Engineer: The target is a PadR family transcriptional regulator.

Target sequence: MKLIKKDYWKSLINMAVIKFLILRTLKTNPLHGYGILNEIKQFTEGCCTPTYGSVYPILKELCEEGYAEVKTSVVNNRERKVYYLTELGETAYYQAKEAWDDILPFLDRIIKEDSSL

Starting minibinder: NPPPRSLRDLADRYGDDELERFAERSGRRLRRLRRRAERNPDDPAKRRAYERFRDNLERFEAGDADITVLQ

Computed backbone of the complex, before any changes:
Amino acid sequence: MKLIKKDYWKSLINMAVIKFLILRTLKTNPLHGYGILNEIKQFTEGCCTPTYGSVYPILKELCEEGYAEVKTSVVNNRERKVYYLTELGETAYYQAKEAWDDILPFLDRIIKEDSSL
Amino acid sequence: NPPPRSLRDLADRYGDDELERFAERSGRRLRRLRRRAERNPDDPAKRRAYERFRDNLERFEAGDADITVLQ
Repeated sequence: MKLIKKDYWKSLINMAVIKFLILRTLKTNPLHGYGILNEIKQFTEGCCTPTYGSVYPILKELCEEGYAEVKTSVVNNRERKVYYLTELGETAYYQAKEAWDDILPFLDRIIKEDSSL
Repeated sequence: NPPPRSLRDLADRYGDDELERFAERSGRRLRRLRRRAERNPDDPAKRRAYERFRDNLERFEAGDADITVLQ
């Protein structure tokens, strides 16, 4: 009975937006992986609270495909990884934003119309 | 030594390679628990197990609990 549970729908929506939110976060500042997680949580006011286990595979994919890059250094005998958005990643961000710009107005209109039912 | 209390603490003590291994392990476990709950919609224990691990993972990653809540 998953369709009658709000959390089912939130999970699908979060999966659809998470890559866009990561790109948006990195466009603002280069960040460590846990910094990206915290920024998404703060930006969405807790509406999207991904685990690092869900964010890290996406970061790895973005790096492998050239949308992000990671710079590592050794500080106090420990690796430190900071993620940067590339020029290709910035292009991908704006394409994703354009796609969301097309979709959000009619979704908002439909939801508001149904609220009078 | 006290257990790690956050993702930052884990990374500071053991480096980003251990943080990556943690992400892979915790992500796999979370996905497995979710799939078990989805495959067994009439078994609320499966959903409770998923939700408990998800909630505890969020607490650890937020710094609200140490890593032992994931045991």

The structures and outcomes discussed here are all computed, not measured.

Is binding diminished by Arg31→Asn in the binder's second helix?

Analyst: No, predicted binding is about level, and the swap is not kept. Arg31 only grazes target Gly53, so there may be little to lose, though the variant's placement is uncertain.

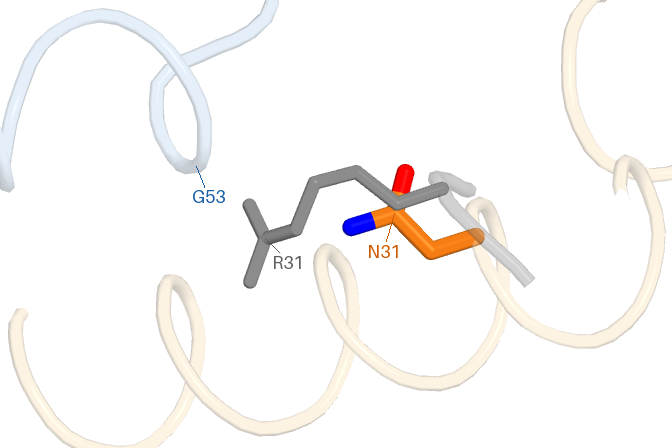
Arg31→Asn near target Gly53, with the old side chain gray, the new one orange and the target blue. Only one of the repeated predictions is pictured each time, with dashes for its possible hydrogen bonds; a bond that most other predictions lack is treated as absent in the text.

Engineer: Do Ala11→Glu and Asp12→Pro, in the first helix, hurt binding?

Analyst: Yes, they are predicted to hurt, and both are dropped. Ala11 brushes target Tyr34, Arg78 and Arg80, while Asp12 makes a backbone hydrogen bond to Arg78 and a salt bridge with Arg80. Proline removes that charge and may distort the helix, but no reliable pose emerges, and neither swap can be singled out.

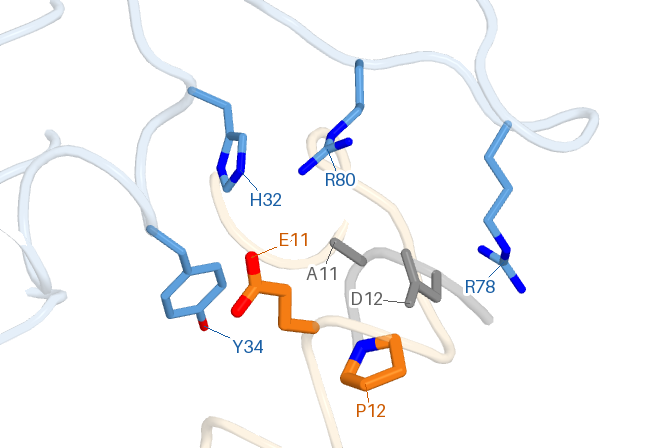
Ala11→Glu and Asp12→Pro beside target Tyr34, Arg78 and Arg80.

Engineer: Would Ala23→Gln, in the second helix, compromise the hold on the target?

Analyst: Yes, the modelled hold weakens, so alanine stays. Its methyl group rests against target Tyr52 and Tyr56. Glutamine cannot be placed with confidence and may be too large for that space.

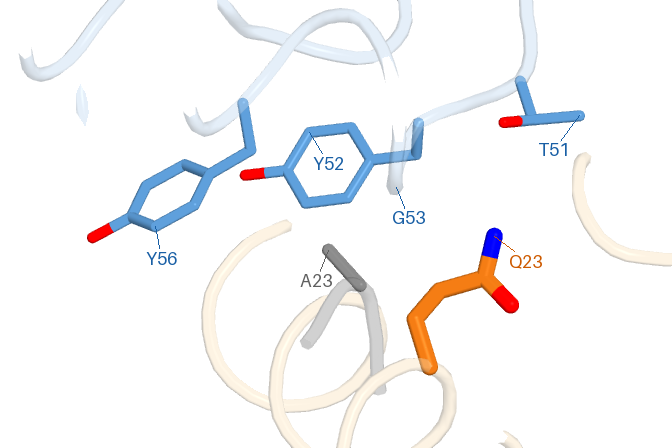
Ala23→Gln beside target Tyr52, Gly53 and Tyr56.

Engineer: After Leu19→Phe in that helix, does binding go down?

Analyst: Yes, predicted binding falls, and leucine remains. It lies against target Tyr52, where a rigid ring may fit poorly, although the new contacts are unresolved.

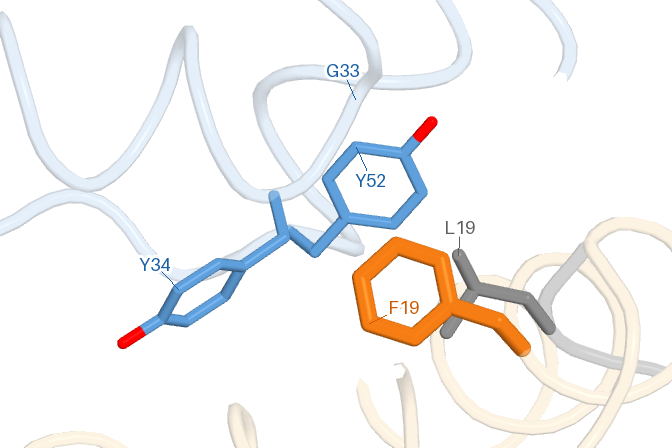
Leu19→Phe near target Gly33, Tyr34 and Tyr52.

Engineer: Can Ala23→Phe with Glu61→Phe be regarded as beneficial?

Analyst: No, the pair is computed to be detrimental and is discarded. Glu61, in the third helix, touches target Leu37 and Thr51 and hydrogen-bonds to the backbone of Tyr52. A phenylalanine side chain cannot make that bond, and another at binder position 23 may crowd the target's tyrosines. Without a dependable pose, either could be responsible.

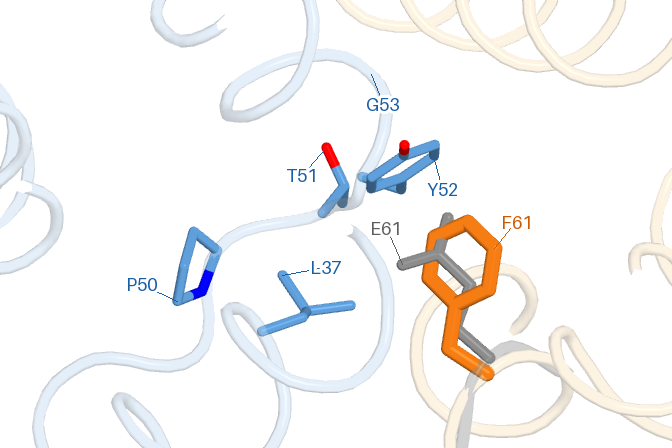
Glu61→Phe, laid onto the earlier design's pose, near target Leu37, Thr51 and Tyr52.

Engineer: Is binding diminished in the Ala23→Leu variant?

Analyst: Yes, it is diminished in the prediction, so alanine stays again. Leucine's placement is uncertain, but since both polar and hydrophobic replacements lose ground, size seems to be the problem beside target Tyr52 and Tyr56.

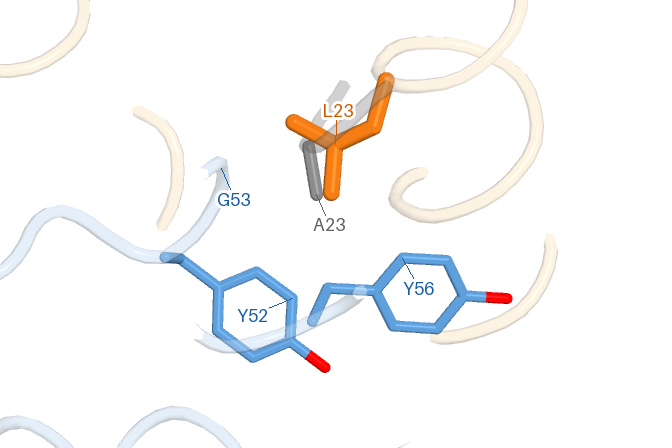
Ala23→Leu beside target Tyr52, Gly53 and Tyr56.

Engineer: Do Gly27→Ser in the second helix and Glu58→Ala in the third hurt binding?

Analyst: No, modelled binding is essentially unchanged, and neither is adopted. Serine settles against target Gly53, which glycine only skims, while alanine gives up Glu58's hydrogen bond to target Thr49. The effects may be small, or they may cancel.

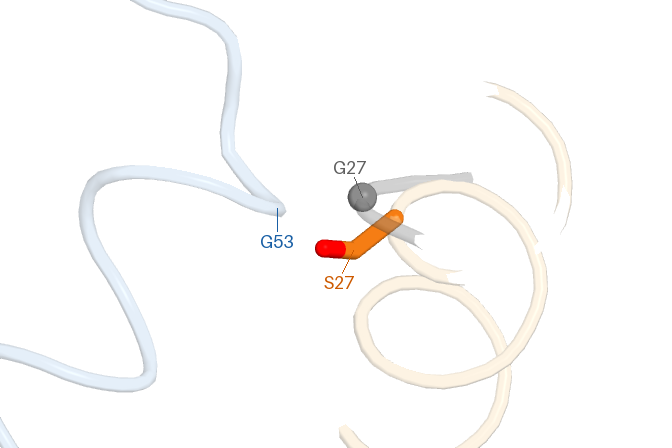
Gly27→Ser next to target Gly53.

Engineer: Would Gly15→Arg, Asp16→Val and Ala23→Thr together compromise the hold?

Analyst: Yes, a weaker hold is expected, and all are rejected. Gly15, in a loop, hardly reaches target Arg78 and Glu79. Asp16, opening the second helix, lies against target Arg80 and Lys81 and hydrogen-bonds to the backbones of Glu79 and Lys81. Valine removes a polar side chain there, and threonine enlarges position 23, but the variant has no trustworthy pose to show which matters.

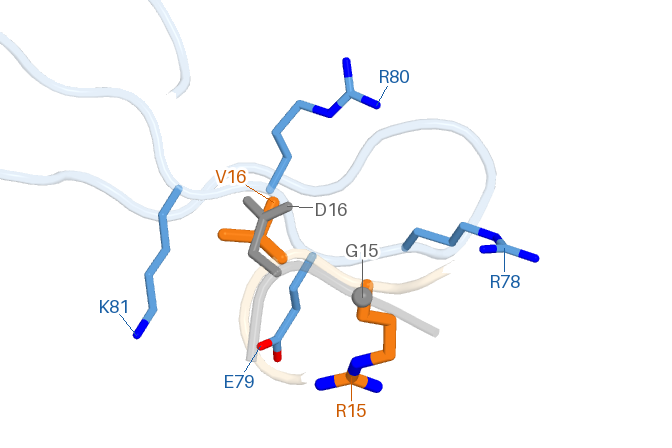
Asp16→Val and Gly15→Arg along target Arg78 to Lys81.

Engineer: After Leu19→Met and Glu58→Leu, does binding go down?

Analyst: No, predicted binding rises greatly, and this becomes the working design. Met19 keeps the contact with target Tyr52 and also reaches Tyr34. Leu58 trades the hydrogen bond to target Thr49 for packing against Thr51. Elsewhere, binder Asp12 loses its backbone bond to target Arg78.

Flexible methionine may fit between the rings, and leucine may suit threonine's methyl group, but the gain belongs to the pair.

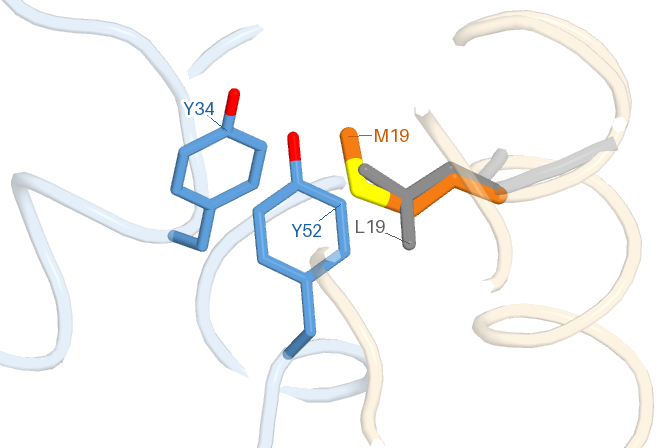
Leu19→Met beside target Tyr34 and Tyr52.

Engineer: Can Glu24→Ser, in the second helix, be regarded as beneficial?

Analyst: No, it is predicted to be detrimental, so glutamate stays. Glu24 leans on target Tyr56, whereas serine, probably too short, makes no lasting contact.

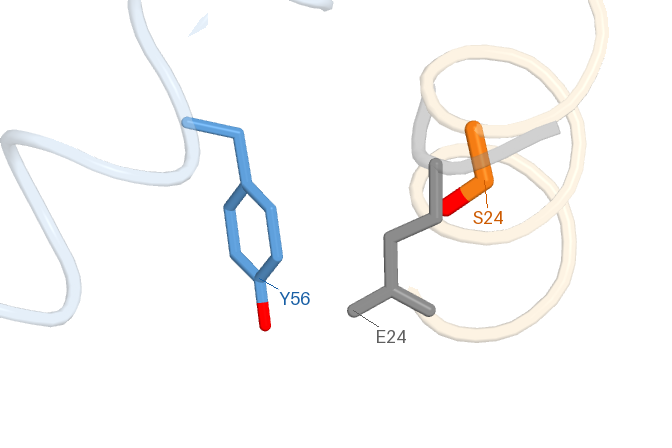
Glu24→Ser near target Tyr56.

Engineer: Is binding diminished by Phe22→Tyr in the same helix?

Analyst: No, computed binding is enhanced, and the swap joins the working design. Phe22 has no stable contact with the target, but Tyr22 meets target Tyr52, perhaps because the hydroxyl favors a different ring position. Binder Asp12 regains its backbone bond to target Arg78, while binder Asp16 loses its own to Glu79. Binder Asp17 loses both a salt bridge with target Lys81 and an unfavorable approach to the like-charged Glu79.

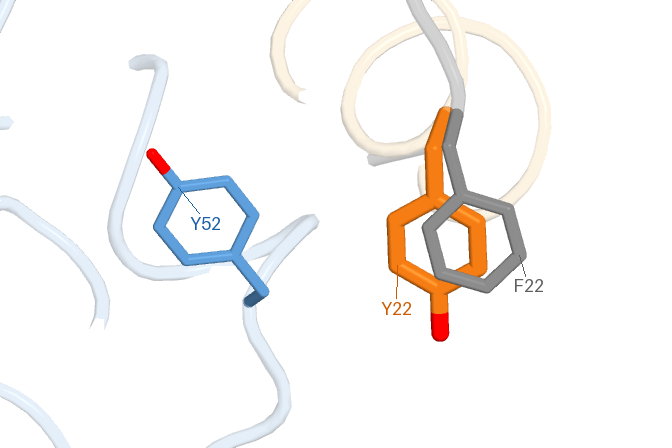
Phe22→Tyr beside target Tyr52.

Engineer: Do Asp12→Glu, Asp16→Glu and Met19→Tyr hurt binding?

Analyst: Yes, predicted binding suffers badly, and none is kept. Glu12 touches target Arg78 but lacks aspartate's hydrogen bond and salt bridge. Glu16 bonds to target His32 and pairs with Arg80, abandoning the Lys81 backbone. Tyr19 contacts target His32 and Tyr34 as well as Tyr52, while binder Arg8 leaves Tyr34. Despite the new contacts, the larger side chains may together disturb a close fit.

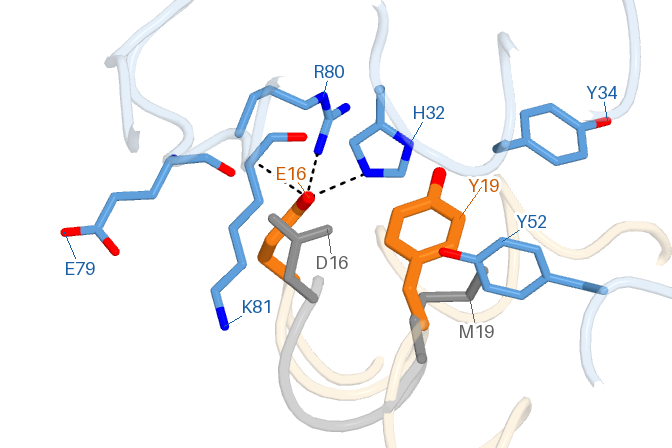
Asp16→Glu and Met19→Tyr among target His32, Tyr34, Tyr52, Arg80 and Lys81.

Engineer: Would Arg13→Gln, in the first helix, compromise the hold?

Analyst: Unlikely; the modelled hold stays about the same, and the working design stands. The hydrogen bond to target Arg78 survives, presumably because it uses the binder's backbone. Binder Asp12 loses its salt bridge with target Arg80, and binder Asp16 and Asp17 draw near target Glu79.

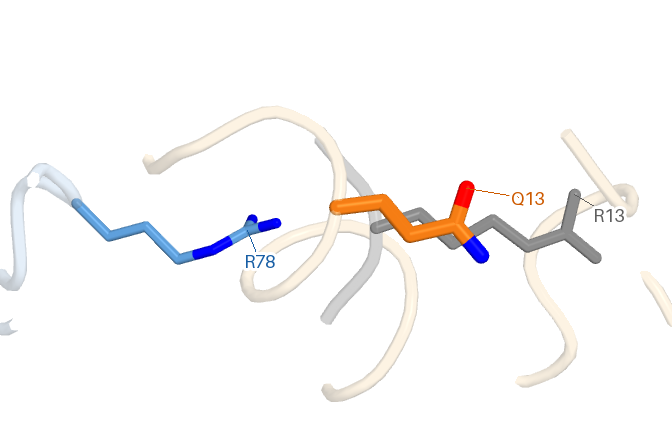
Arg13→Gln near target Arg78.

Engineer: After Leu57→Tyr in the third helix, does binding go down?

Analyst: Yes, it falls sharply in the prediction, so leucine stays. Both residues sit against target Thr51, and the contacts do not explain the loss.

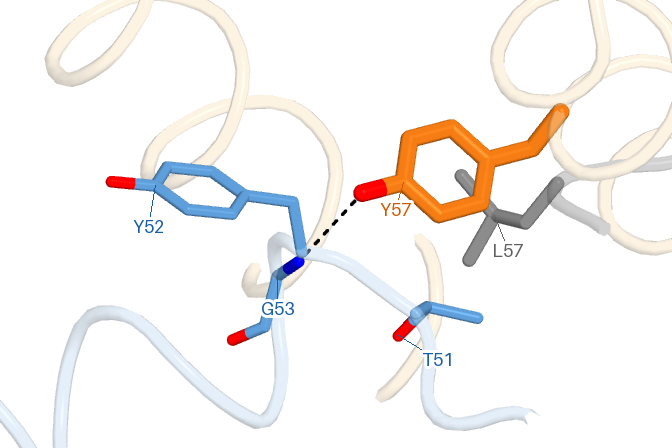
Leu57→Tyr beside target Thr51, Tyr52 and Gly53.

Engineer: Can Asp12→Glu alone be regarded as beneficial?

Analyst: No, it is computed to be inconsequential and is not adopted. The backbone bond to target Arg78 persists, but the salt bridge with Arg80 goes, as does that between binder Glu20 and target Lys81. This suggests that the steep loss in the earlier triple swap involves Glu16, Tyr19 or both.

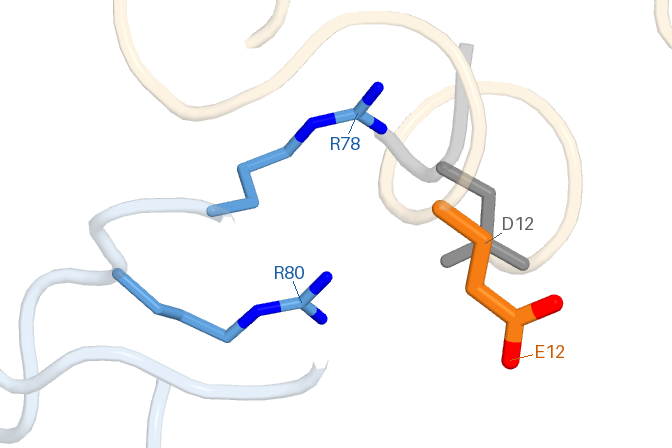
Asp12→Glu near target Arg78 and Arg80.

Engineer: Is binding diminished with Leu7→Met and Arg8→Tyr in the first helix?

Analyst: Yes, predicted binding is diminished, and both are dropped. Met7 keeps leucine's contacts with target Tyr34 and Tyr52 and adds Leu37. Tyr8 stays on target Tyr34 and adds a hydrogen bond to Asn38. Binder Ala11 and Asp17 also pick up target Tyr34 and Lys81, respectively. These gains leave the decline unexplained.

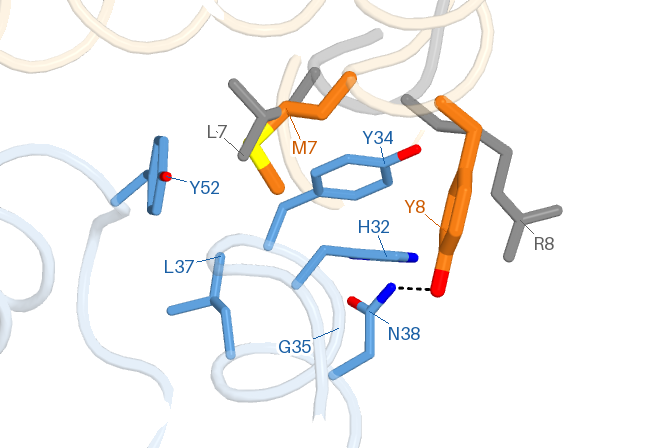
Leu7→Met and Arg8→Tyr around target Tyr34, Leu37, Asn38 and Tyr52.

Engineer: Do Arg13→Gln, Glu20→Ser and Ala62→Ser, one in each helix, hurt binding?

Analyst: No, they are predicted to help, and all are kept. Ser20 preserves glutamate's packing and hydrogen bond with target Tyr56 but gives up the salt bridge to Lys81, which now pairs with binder Asp17. Gln13 loses the backbone bond to target Arg78, and Ser62 loses alanine's faint touch on target Lys41. Binder Ala11 and Met19 both gain contact with target Tyr34. The interface may settle more snugly, but no single swap can take the credit.

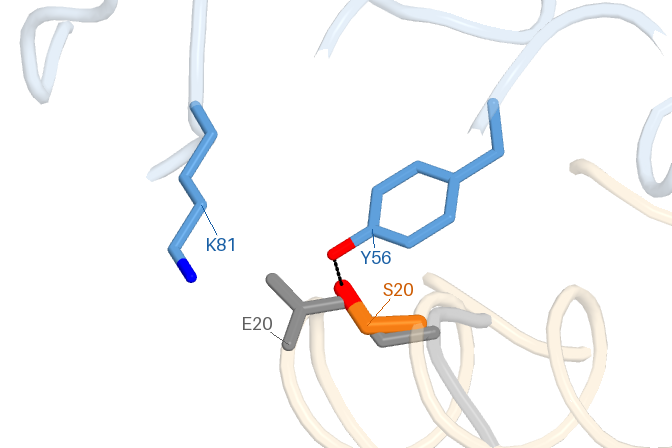
Glu20→Ser beside target Tyr56 and Lys81.

Engineer: Which design is best overall?

Analyst: The one carrying Arg13→Gln, Leu19→Met, Glu20→Ser, Phe22→Tyr, Glu58→Leu and Ala62→Ser. Its interface is modelled with confidence, and it is predicted to bind far better than the start.

Final sequence: NPPPRSLRDLADQYGDDEMSRYAERSGRRLRRLRRRAERNPDDPAKRRAYERFRDNLLRFESGDADITVLQ

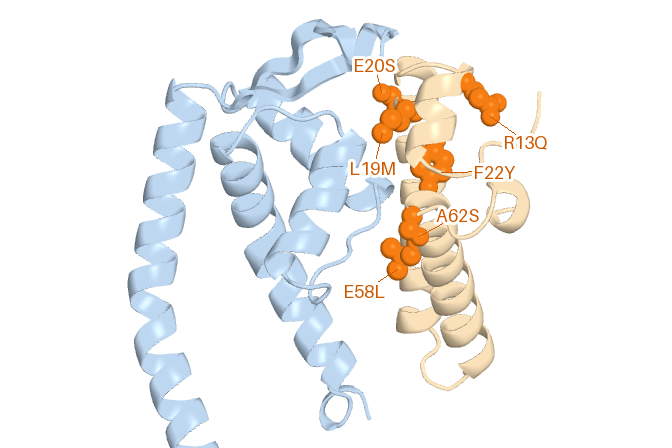
The final complex, with the target pale blue, the binder pale orange and side chains that differ from the start as orange spheres.

Engineer: What does this target want from a binder?

Analyst: The predictions favor closely fitted packing around its Tyr34, Tyr52 and Tyr56. On the binder, that means aliphatic Leu7 and flexible Met19 across the first two, supported by Arg8 and Ala11, with aromatic Tyr22 on target Tyr52. Binder position 23 should stay small, while position 20 offers a hydrogen bond to target Tyr56 and the longer Glu24 reaches both that ring and target Lys60.

At the target's Thr49 to Tyr52 stretch, they favor binder leucines at 57 and 58, with Glu61 bonding to the backbone. Along its largely basic Arg78 to Lys81 strand, the favored design has aspartates at 12, 16 and 17, although individual salt bridges appear dispensable.

The predictions argue against enlarging binder Ala23, shortening Glu24 to serine, or placing tyrosine at 57 or an aromatic ring at 19. Extra contacts alone do not ensure better predicted binding.